# Mutations in a nanobody designed against a DUF1330 domain-containing protein

The starting design was a 123-residue nanobody whose three binding loops, CDR1 to CDR3, lay across helices and neighbouring strands of its target, a DUF1330 domain-containing protein.

Target sequence: MAESKQARCAMTAYIIVEAVLHDPEKFGAYAKVVPDIVAEFGGEYLVLGGEQTPLEGDWGATRLVMHRWPSAEQAKAFWYSDAYEAAKPLRAGTGEFRVMLVDGLKQTPLE

Starting nanobody: EVQLVESGGGLVKPGGSLRLSCAASGRTIRLYNMAWFRQAPGKEREFVSAITNSGSTHYADSVKGRFTISRDNAKNSLYLQMNSLRAEDTAVYYCAAIDPWWAPDDIGGVDYWGQGTLVTVSS

Structure prediction before any mutation:
Amino acid sequence: MAESKQARCAMTAYIIVEAVLHDPEKFGAYAKVVPDIVAEFGGEYLVLGGEQTPLEGDWGATRLVMHRWPSAEQAKAFWYSDAYEAAKPLRAGTGEFRVMLVDGLKQTPLE
Amino acid sequence: EVQLVESGGGLVKPGGSLRLSCAASGRTIRLYNMAWFRQAPGKEREFVSAITNSGSTHYADSVKGRFTISRDNAKNSLYLQMNSLRAEDTAVYYCAAIDPWWAPDDIGGVDYWGQGTLVTVSS
Repeated sequence: MAESKQARCAMTAYIIVEAVLHDPEKFGAYAKVVPDIVAEFGGEYLVLGGEQTPLEGDWGATRLVMHRWPSAEQAKAFWYSDAYEAAKPLRAGTGEFRVMLVDGLKQTPLE
Repeated sequence: EVQLVESGGGLVKPGGSLRLSCAASGRTIRLYNMAWFRQAPGKEREFVSAITNSGSTHYADSVKGRFTISRDNAKNSLYLQMNSLRAEDTAVYYCAAIDPWWAPDDIGGVDYWGQGTLVTVSS
């Protein structure tokens, strides 16, 4: 018997960050606190500035971050939380950032 | 905060081997790049080896082929296997947790240091 439990039937969601850092030393204040906030709201890092191999196209100096979230609702709860809003200014002026929330594929439960 | 405690240092003859360990506590090391640095008497602290949060390894030219770095995120630990030791390897060895946005060999990116373990290579 299946019931709507978030851990089994939830559509996972992803936050994708494209970052170009100009001042990694100043960025460090943001980098030290945000992972704890992500964990507090249930997010999991899949990519955090890992080495990148461009296979096609010009990616420049872009660095990637990817979080997996149990749901888009949890990701938004993180993004709009008082904790994250207080942390976000710590990255002001340190680089250029593009952030998006993307729905994951629907997973089919095993019967 | 992350606390790092090194162990495994000691006195060894040239050509010998040692295995250093670094136990982390307070927070998982999963997201950090981890590194070993060393400091010989009267010298600047220098990069030895790093392993990134994705598992890529980097070595100073002076230790390449002789040292092997590894990490075990489940045990929250970092290791350095040192083989074919030479007198010039004599130093205090420091475990370091490095912000993943910095190059893994860049001392400027170190967020947390251990207190060090002494390795002496002497006849």

Residues are numbered sequentially along each chain, without an antibody numbering scheme. All structures and binding changes were computed from modelled interfaces, not measured.

In CDR1, Arg27 formed a salt bridge with target Asp36, Arg30 hydrogen-bonded to the backbone of target Tyr45, and Leu31 rested against target Pro35, Tyr45 and Leu48. In CDR2, Asn53 and His58 hydrogen-bonded to the target's Leu48 backbone and Glu51, respectively. In CDR3, Pro100 met target Leu48 and Arg63, while Trp101 sat among target Ala19, Leu21, Phe27, Leu48, Arg63 and Val65. Trp102 covered target Pro24 and Glu25, and Asp111 paired with target Lys32.

Each mutant altered the nanobody, beginning from the best design so far, and was compared with that design. Only improvements were carried forward.

## 1. Arg27Lys and Arg30Trp

Arg27Lys with Arg30Trp was predicted to weaken binding. Lys27 lost the salt bridge to target Asp36, and Trp30 only grazed target Tyr45, where arginine had made a backbone hydrogen bond. Both CDR2 hydrogen bonds also disappeared. Binder Thr28 gained contacts with target Pro35 and Asp36, apparently too little to compensate.

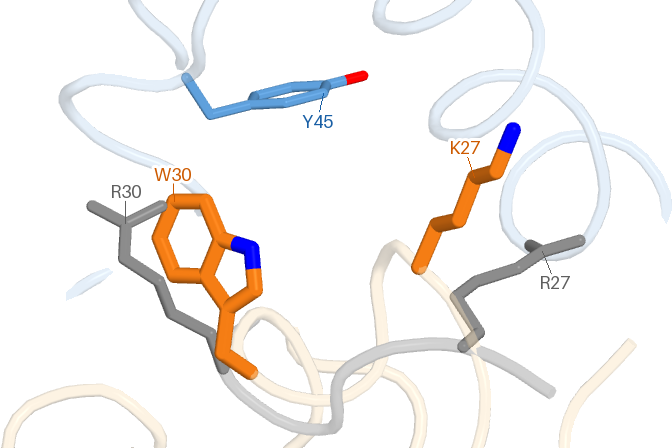
Arg27Lys and Arg30Trp with target Tyr45, the earlier binder overlaid on the new pose, showing old side chains in gray, new ones in orange and target residues in blue. Throughout, dashed lines are the polar contacts of just the one model drawn; the discussion ignores those that don't recur across predictions.

## 2. Leu31Trp and Trp102His

The predicted effect of Leu31Trp with Trp102His was strongly negative. The mutant could not be placed reliably on the target, leaving its contacts unknown. Tryptophan may have been too bulky for leucine's place against target Pro35, Tyr45 and Leu48, although the histidine could also have contributed.

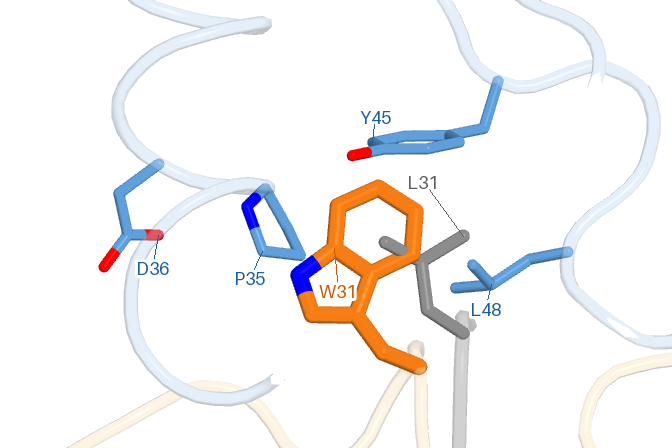
Leu31Trp with target Pro35, Asp36, Tyr45 and Leu48.

## 3. Leu31Lys and Pro100His

Leu31Lys and Pro100His together were predicted to be very harmful. Both original residues had touched target Leu48, and no dependable binding geometry emerged without them. A charge on a hydrophobic patch and the loss of proline's constraint on CDR3 were both plausible causes.

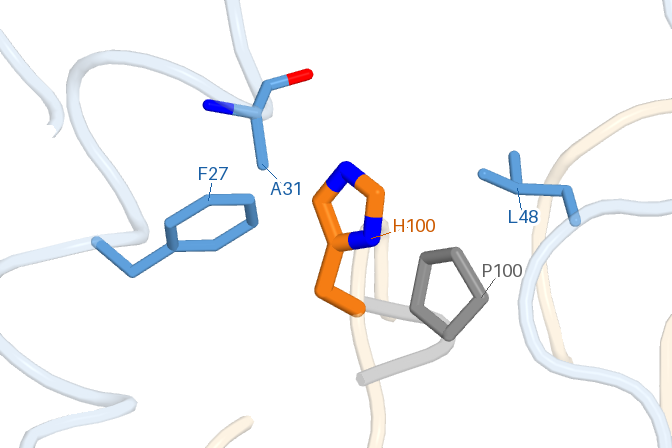
Pro100His, overlaid on the earlier pose, with target Phe27, Ala31 and Leu48.

## 4. Arg27His and Leu31Asp

Combining Arg27His with Leu31Asp was predicted to weaken binding greatly. The pose was again uncertain, so any explanation rested on chemistry. Histidine, shorter and mostly neutral, would replace arginine poorly opposite target Asp36, and aspartate would be costly to bury against target Pro35 and Leu48.

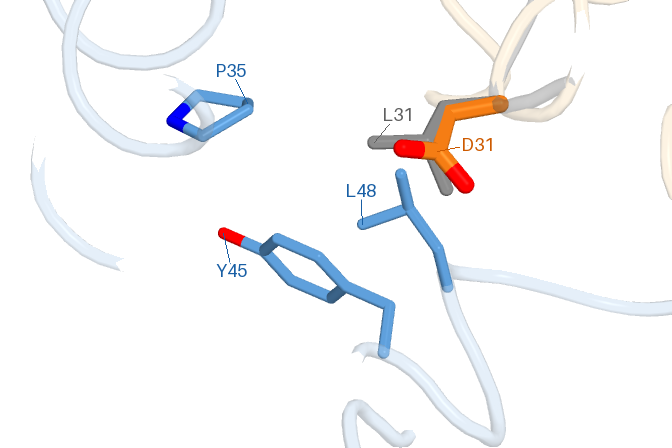
Leu31Asp, overlaid on the earlier pose, with target Pro35, Tyr45 and Leu48.

## 5. Leu31Ile and Trp102Met

Leu31Ile with Trp102Met had a negative predicted effect. Ile31 kept contact with target Pro35 and Leu48 but lost Tyr45, whereas Met102 still covered target Pro24 and Glu25. This suggested that shape mattered at binder position 31, since isoleucine branches closer to the backbone than leucine, but the mutations were not tested separately.

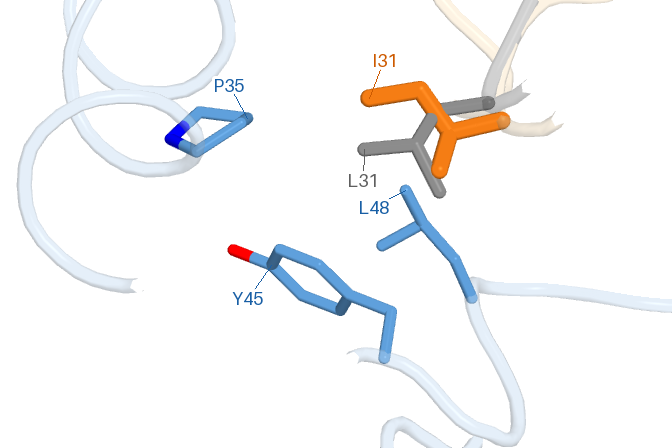
Leu31Ile with target Pro35, Tyr45 and Leu48.

## 6. Ile107Leu and Asp111Trp

Ile107Leu with Asp111Trp was predicted to strengthen binding, and this mutant became the best design so far. Trp111 gave up the salt bridge to target Lys32 but lay against both Ala31 and Lys32 of that helix, and binder Tyr112 also gained contact with the lysine. The broader packing probably outweighed the loss of hydrogen bonds from binder His58 and Pro100. Position 107 made no lasting target contact before or after.

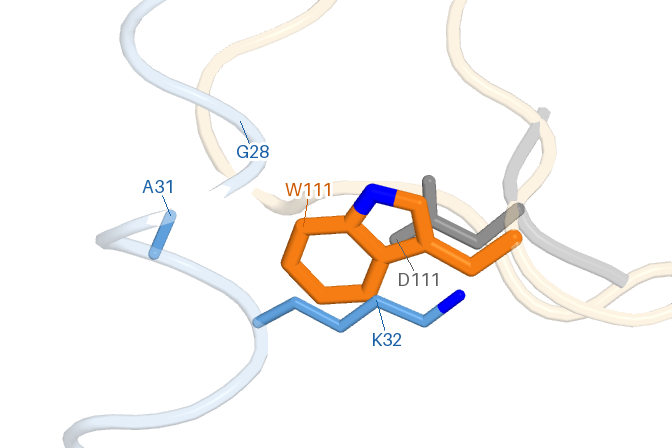
Asp111Trp with target Gly28, Ala31 and Lys32.

## 7. Ala103Pro and Trp111Asp

The pair Ala103Pro and Trp111Asp was predicted to be harmful. Asp111 touched target Lys32 without a salt bridge and did not reach target Ala31. Binder Tyr112 lost its contact too, although Pro100 regained its hydrogen bond to target Arg63. Reduced coverage of the helix was the likely cause, but Pro103, which like alanine stayed off the target, may have altered the loop.

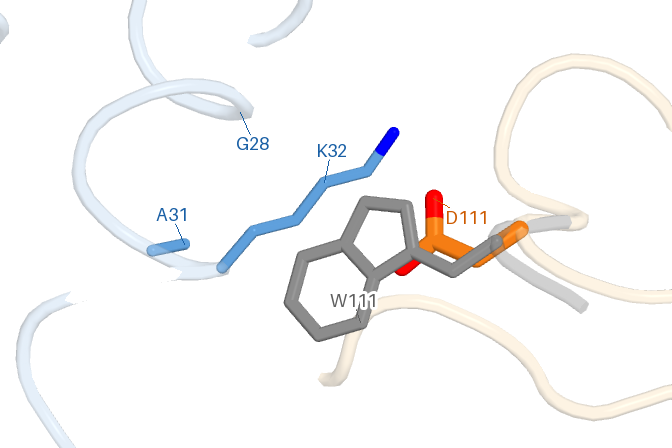
Trp111Asp with target Gly28, Ala31 and Lys32.

## 8. Arg27Lys and Asn53Arg

With Arg27Lys and Asn53Arg, binding was predicted to weaken sharply. Lys27 preserved the salt bridge to target Asp36 this time. Arg53 kept the hydrogen bond to the backbone of target Leu48 and added one to Gly49, but brought its positive charge close to target Arg63. That repulsion may have cost more than the new bond supplied.

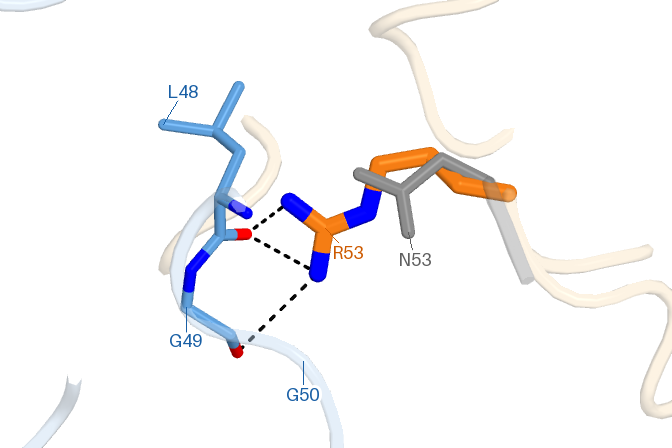
Asn53Arg with target Leu48, Gly49 and Gly50.

## 9. Arg30Glu and Ser56Arg

Arg30Glu and Ser56Arg were jointly predicted to be helpful, and both were carried forward. Ser56 had scarcely reached target Glu51, whereas the longer Arg56 lay against it and formed a salt bridge. Glu30 lost the hydrogen bond to the backbone of target Tyr45 and found no new partner, making the charge pair at position 56 the likelier source of the gain.

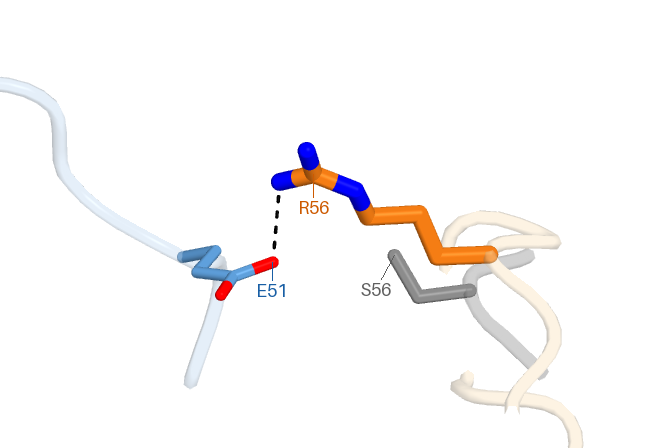
Ser56Arg with target Glu51.

## 10. Glu30Arg and Trp102Leu

Glu30Arg with Trp102Leu was predicted to be harmless but brought no gain, so it was not kept. Arg30 recovered its bond to target Tyr45 and added a salt bridge to target Glu44. Leu102 covered target Pro24 and Glu25 as tryptophan had, while binder Trp101 gained target Gly49 but lost Ala19 and a hydrogen bond to Arg63. These changes may have been minor or may have cancelled.

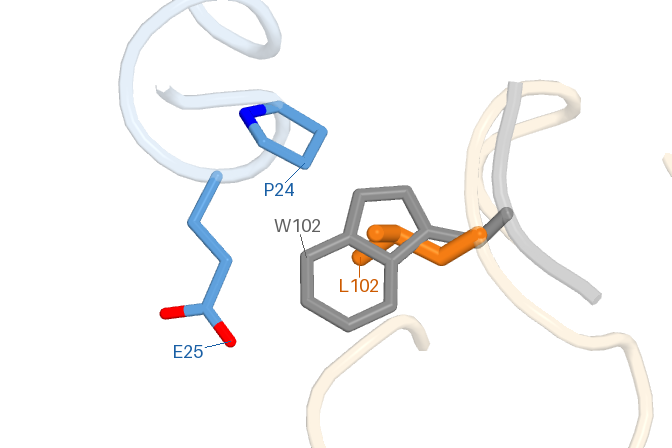
Trp102Leu with target Pro24 and Glu25.

## 11. Leu31Ile and Tyr112Arg

For Leu31Ile with Tyr112Arg, the predicted effect was large and negative. Ile31 again missed target Tyr45, and Arg112 lost tyrosine's contact with target Lys32, perhaps through charge repulsion. Binder Trp101 and Trp111 also parted from target Leu48 and Ala31, respectively. Hydrogen bonds gained elsewhere apparently could not replace this packing.

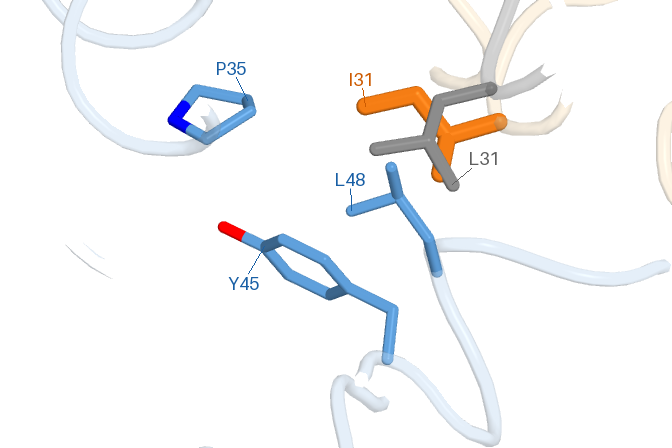
Leu31Ile with target Pro35, Tyr45 and Leu48.

## 12. Leu31Val and Tyr112Val

Leu31Val with Tyr112Val was predicted to weaken binding severely. The modelled complex was too uncertain to assign contacts. Valine may have been too short either to fill leucine's place beside target Tyr45 or to reach target Lys32 as tyrosine had.

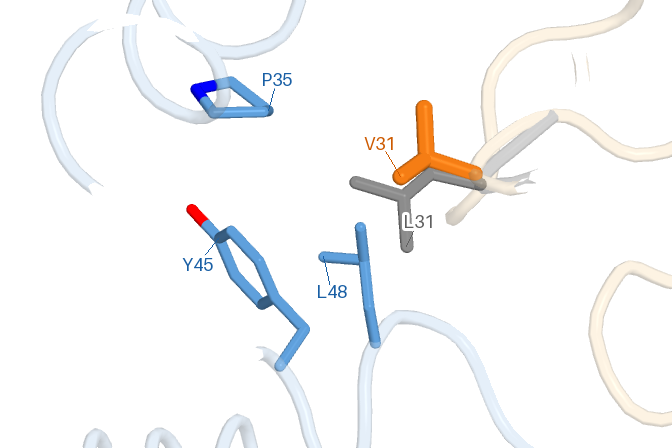
Leu31Val, overlaid on the earlier pose, with target Pro35, Tyr45 and Leu48.

## 13. Glu30Arg and His58Tyr

The predicted effect of Glu30Arg with His58Tyr was neutral, leaving the best design so far unchanged. Neither original residue had a steady contact. Arg30 now brushed target Glu44 and Tyr45, and Tyr58 hydrogen-bonded to target Glu51. That bond may have added little because binder Arg56 already engaged the same glutamate.

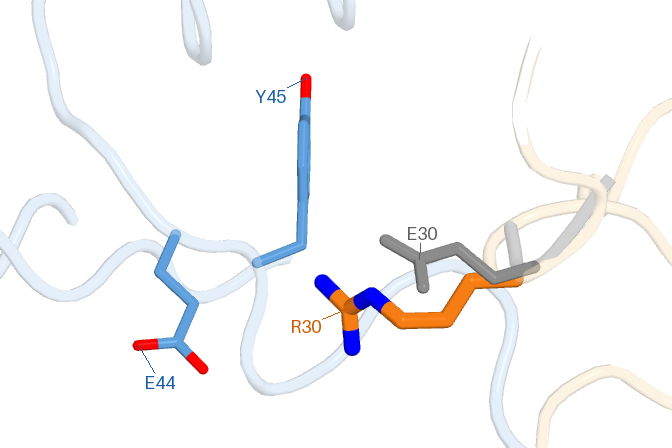
Glu30Arg with target Glu44 and Tyr45.

## 14. Trp111Gln and Tyr112Trp

Trp111Gln with Tyr112Trp was predicted to be highly harmful. Gln111 only skimmed target Gly28 and Lys32, replacing firm contact with target Ala31 and Lys32. Trp112 still met the lysine, but the nanobody shifted and Arg56 lost its packing against target Glu51. A tryptophan at position 112 thus seemed unable to stand in for one at 111.

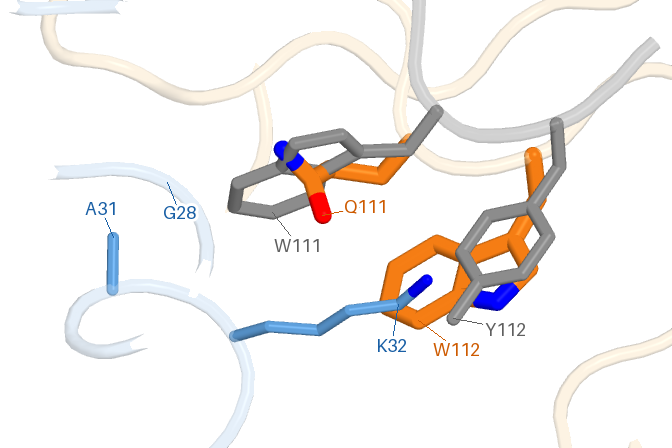
Trp111Gln and Tyr112Trp with target Gly28, Ala31 and Lys32.

## 15. Trp102Thr and Trp111Val

Introducing Trp102Thr and Trp111Val was predicted to weaken binding greatly. Thr102 kept target Pro24 but lost Glu25, and Val111 kept target Lys32 but lost Ala31. Shrinking both side chains probably left too much of the helical surface uncovered, even though valine is hydrophobic.

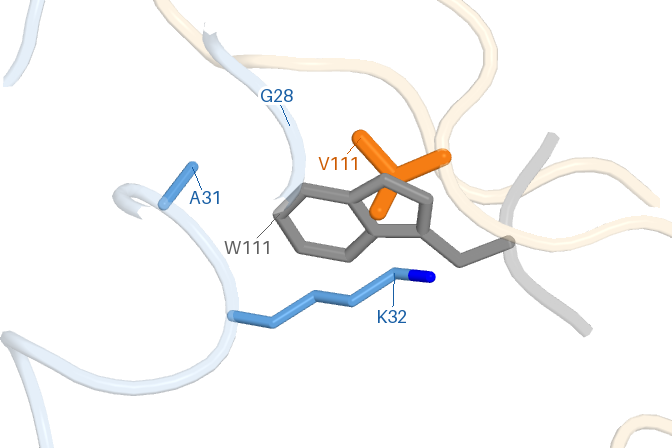
Trp111Val with target Gly28, Ala31 and Lys32.

## 16. Arg56Ser and Trp111Asp

Arg56Ser with Trp111Asp had a strongly negative predicted effect. Ser56 lost the salt bridge and packing with target Glu51, and Asp111 retained only target Lys32. Because binder Glu30 and Leu107 were still present, the result supported the inference that Arg56 and Trp111 had driven the earlier gains.

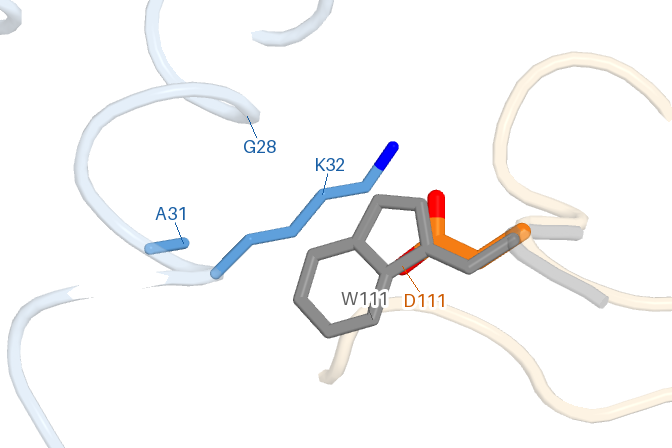
Trp111Asp with target Gly28, Ala31 and Lys32.

## 17. Trp102Arg and Trp111Asp

The mutant carrying Trp102Arg and Trp111Asp was predicted to bind far more weakly. Arg102 touched target Pro24 but lost Glu25, despite their opposite charges. Asp111 restored the salt bridge to target Lys32, and binder Arg27 bonded to that lysine's backbone, yet packing with target Ala31 and by binder Tyr112 disappeared. This helix again appeared to favor aromatic coverage over charge pairing.

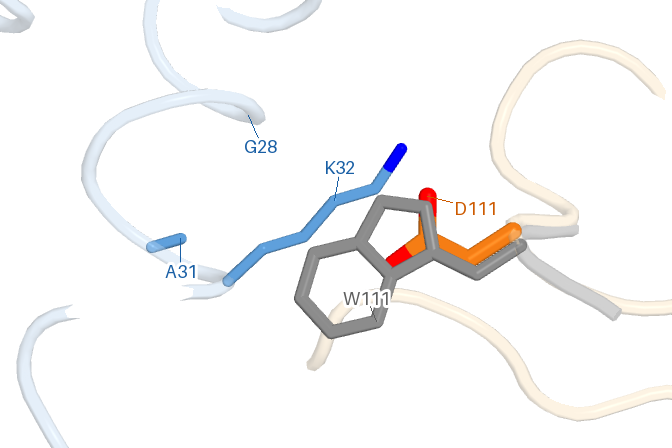
Trp111Asp with target Gly28, Ala31 and Lys32.

## 18. Asp99Ser and Trp102Leu

Asp99Ser with Trp102Leu was predicted to strengthen binding, and both mutations were kept. Asp99 had lightly touched target Gly28 and Ala31, whereas Ser99 stood clear, and Leu102 retained only target Pro24. Nearby, binder Trp111 gained target Gly28, and Pro100 exchanged packing with target Leu48 for a backbone hydrogen bond to Arg63. Binder Trp101 changed as in mutant 10.

Since Trp102Leu had been neutral alongside Glu30Arg, removing a charge beside the helix may have supplied the benefit. Asp99Ser was never tested alone, however.

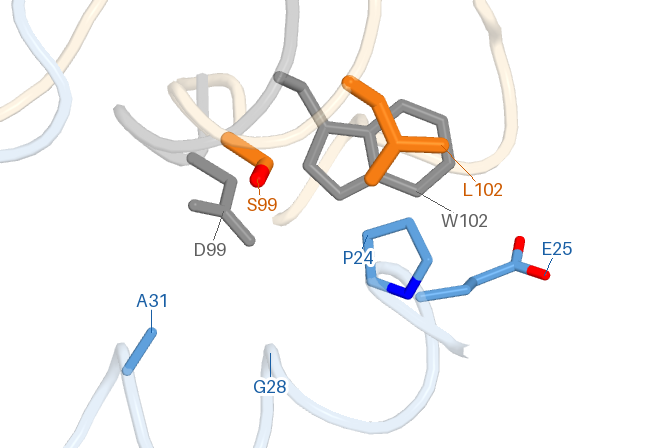
Trp102Leu and Asp99Ser with target Pro24, Glu25, Gly28 and Ala31.

## The final design and the target's preferences

Mutant 18 was the best design overall and was predicted to bind far better than the starting nanobody. It carried Arg30Glu, Ser56Arg, Asp99Ser, Trp102Leu, Ile107Leu and Asp111Trp.

Final nanobody: EVQLVESGGGLVKPGGSLRLSCAASGRTIELYNMAWFRQAPGKEREFVSAITNSGRTHYADSVKGRFTISRDNAKNSLYLQMNSLRAEDTAVYYCAAISPWLAPDDLGGVWYWGQGTLVTVSS

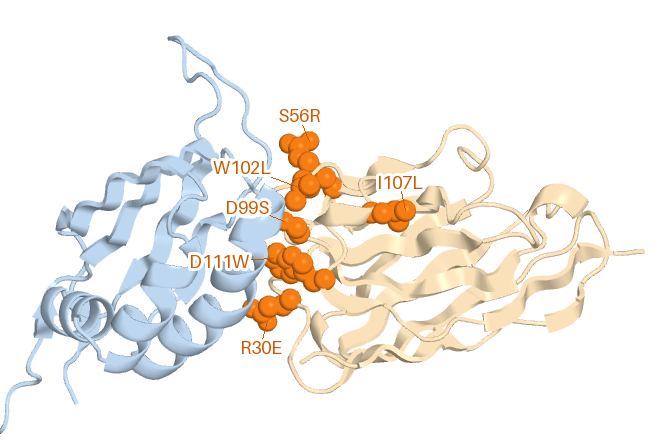
The whole final complex, with the target in pale blue, the binder in pale orange and side chains that differ from the start as orange spheres.

The predictions favored a hydrophobic centre with closely matched shapes. In the confidently modelled final interface, binder Leu31 lay against target Tyr45 and Leu48, and every mutant that replaced it fared worse, though each carried a second mutation. Trp101, which was never varied, occupied the site lined by target Leu21, Phe27, Leu48, Gly49, Arg63 and Val65. The target helix bearing Gly28, Ala31 and Lys32 was best served by broad aromatic side chains, tryptophan at binder position 111 and tyrosine at 112. Leucine sufficed at 102, alongside a small, neutral serine at 99.

Around this centre, the predictions favored arginines at binder positions 27 and 56, opposite target Asp36 and Glu51, and a neutral asparagine at 53 bonding to the backbone of target Leu48. Binder positions 30 and 58 appeared more tolerant. The changes to avoid, by these predictions, were charge or altered shape at binder position 31, positive charge near target Arg63 or at binder position 112, and a smaller side chain at 111, even one offering a salt bridge.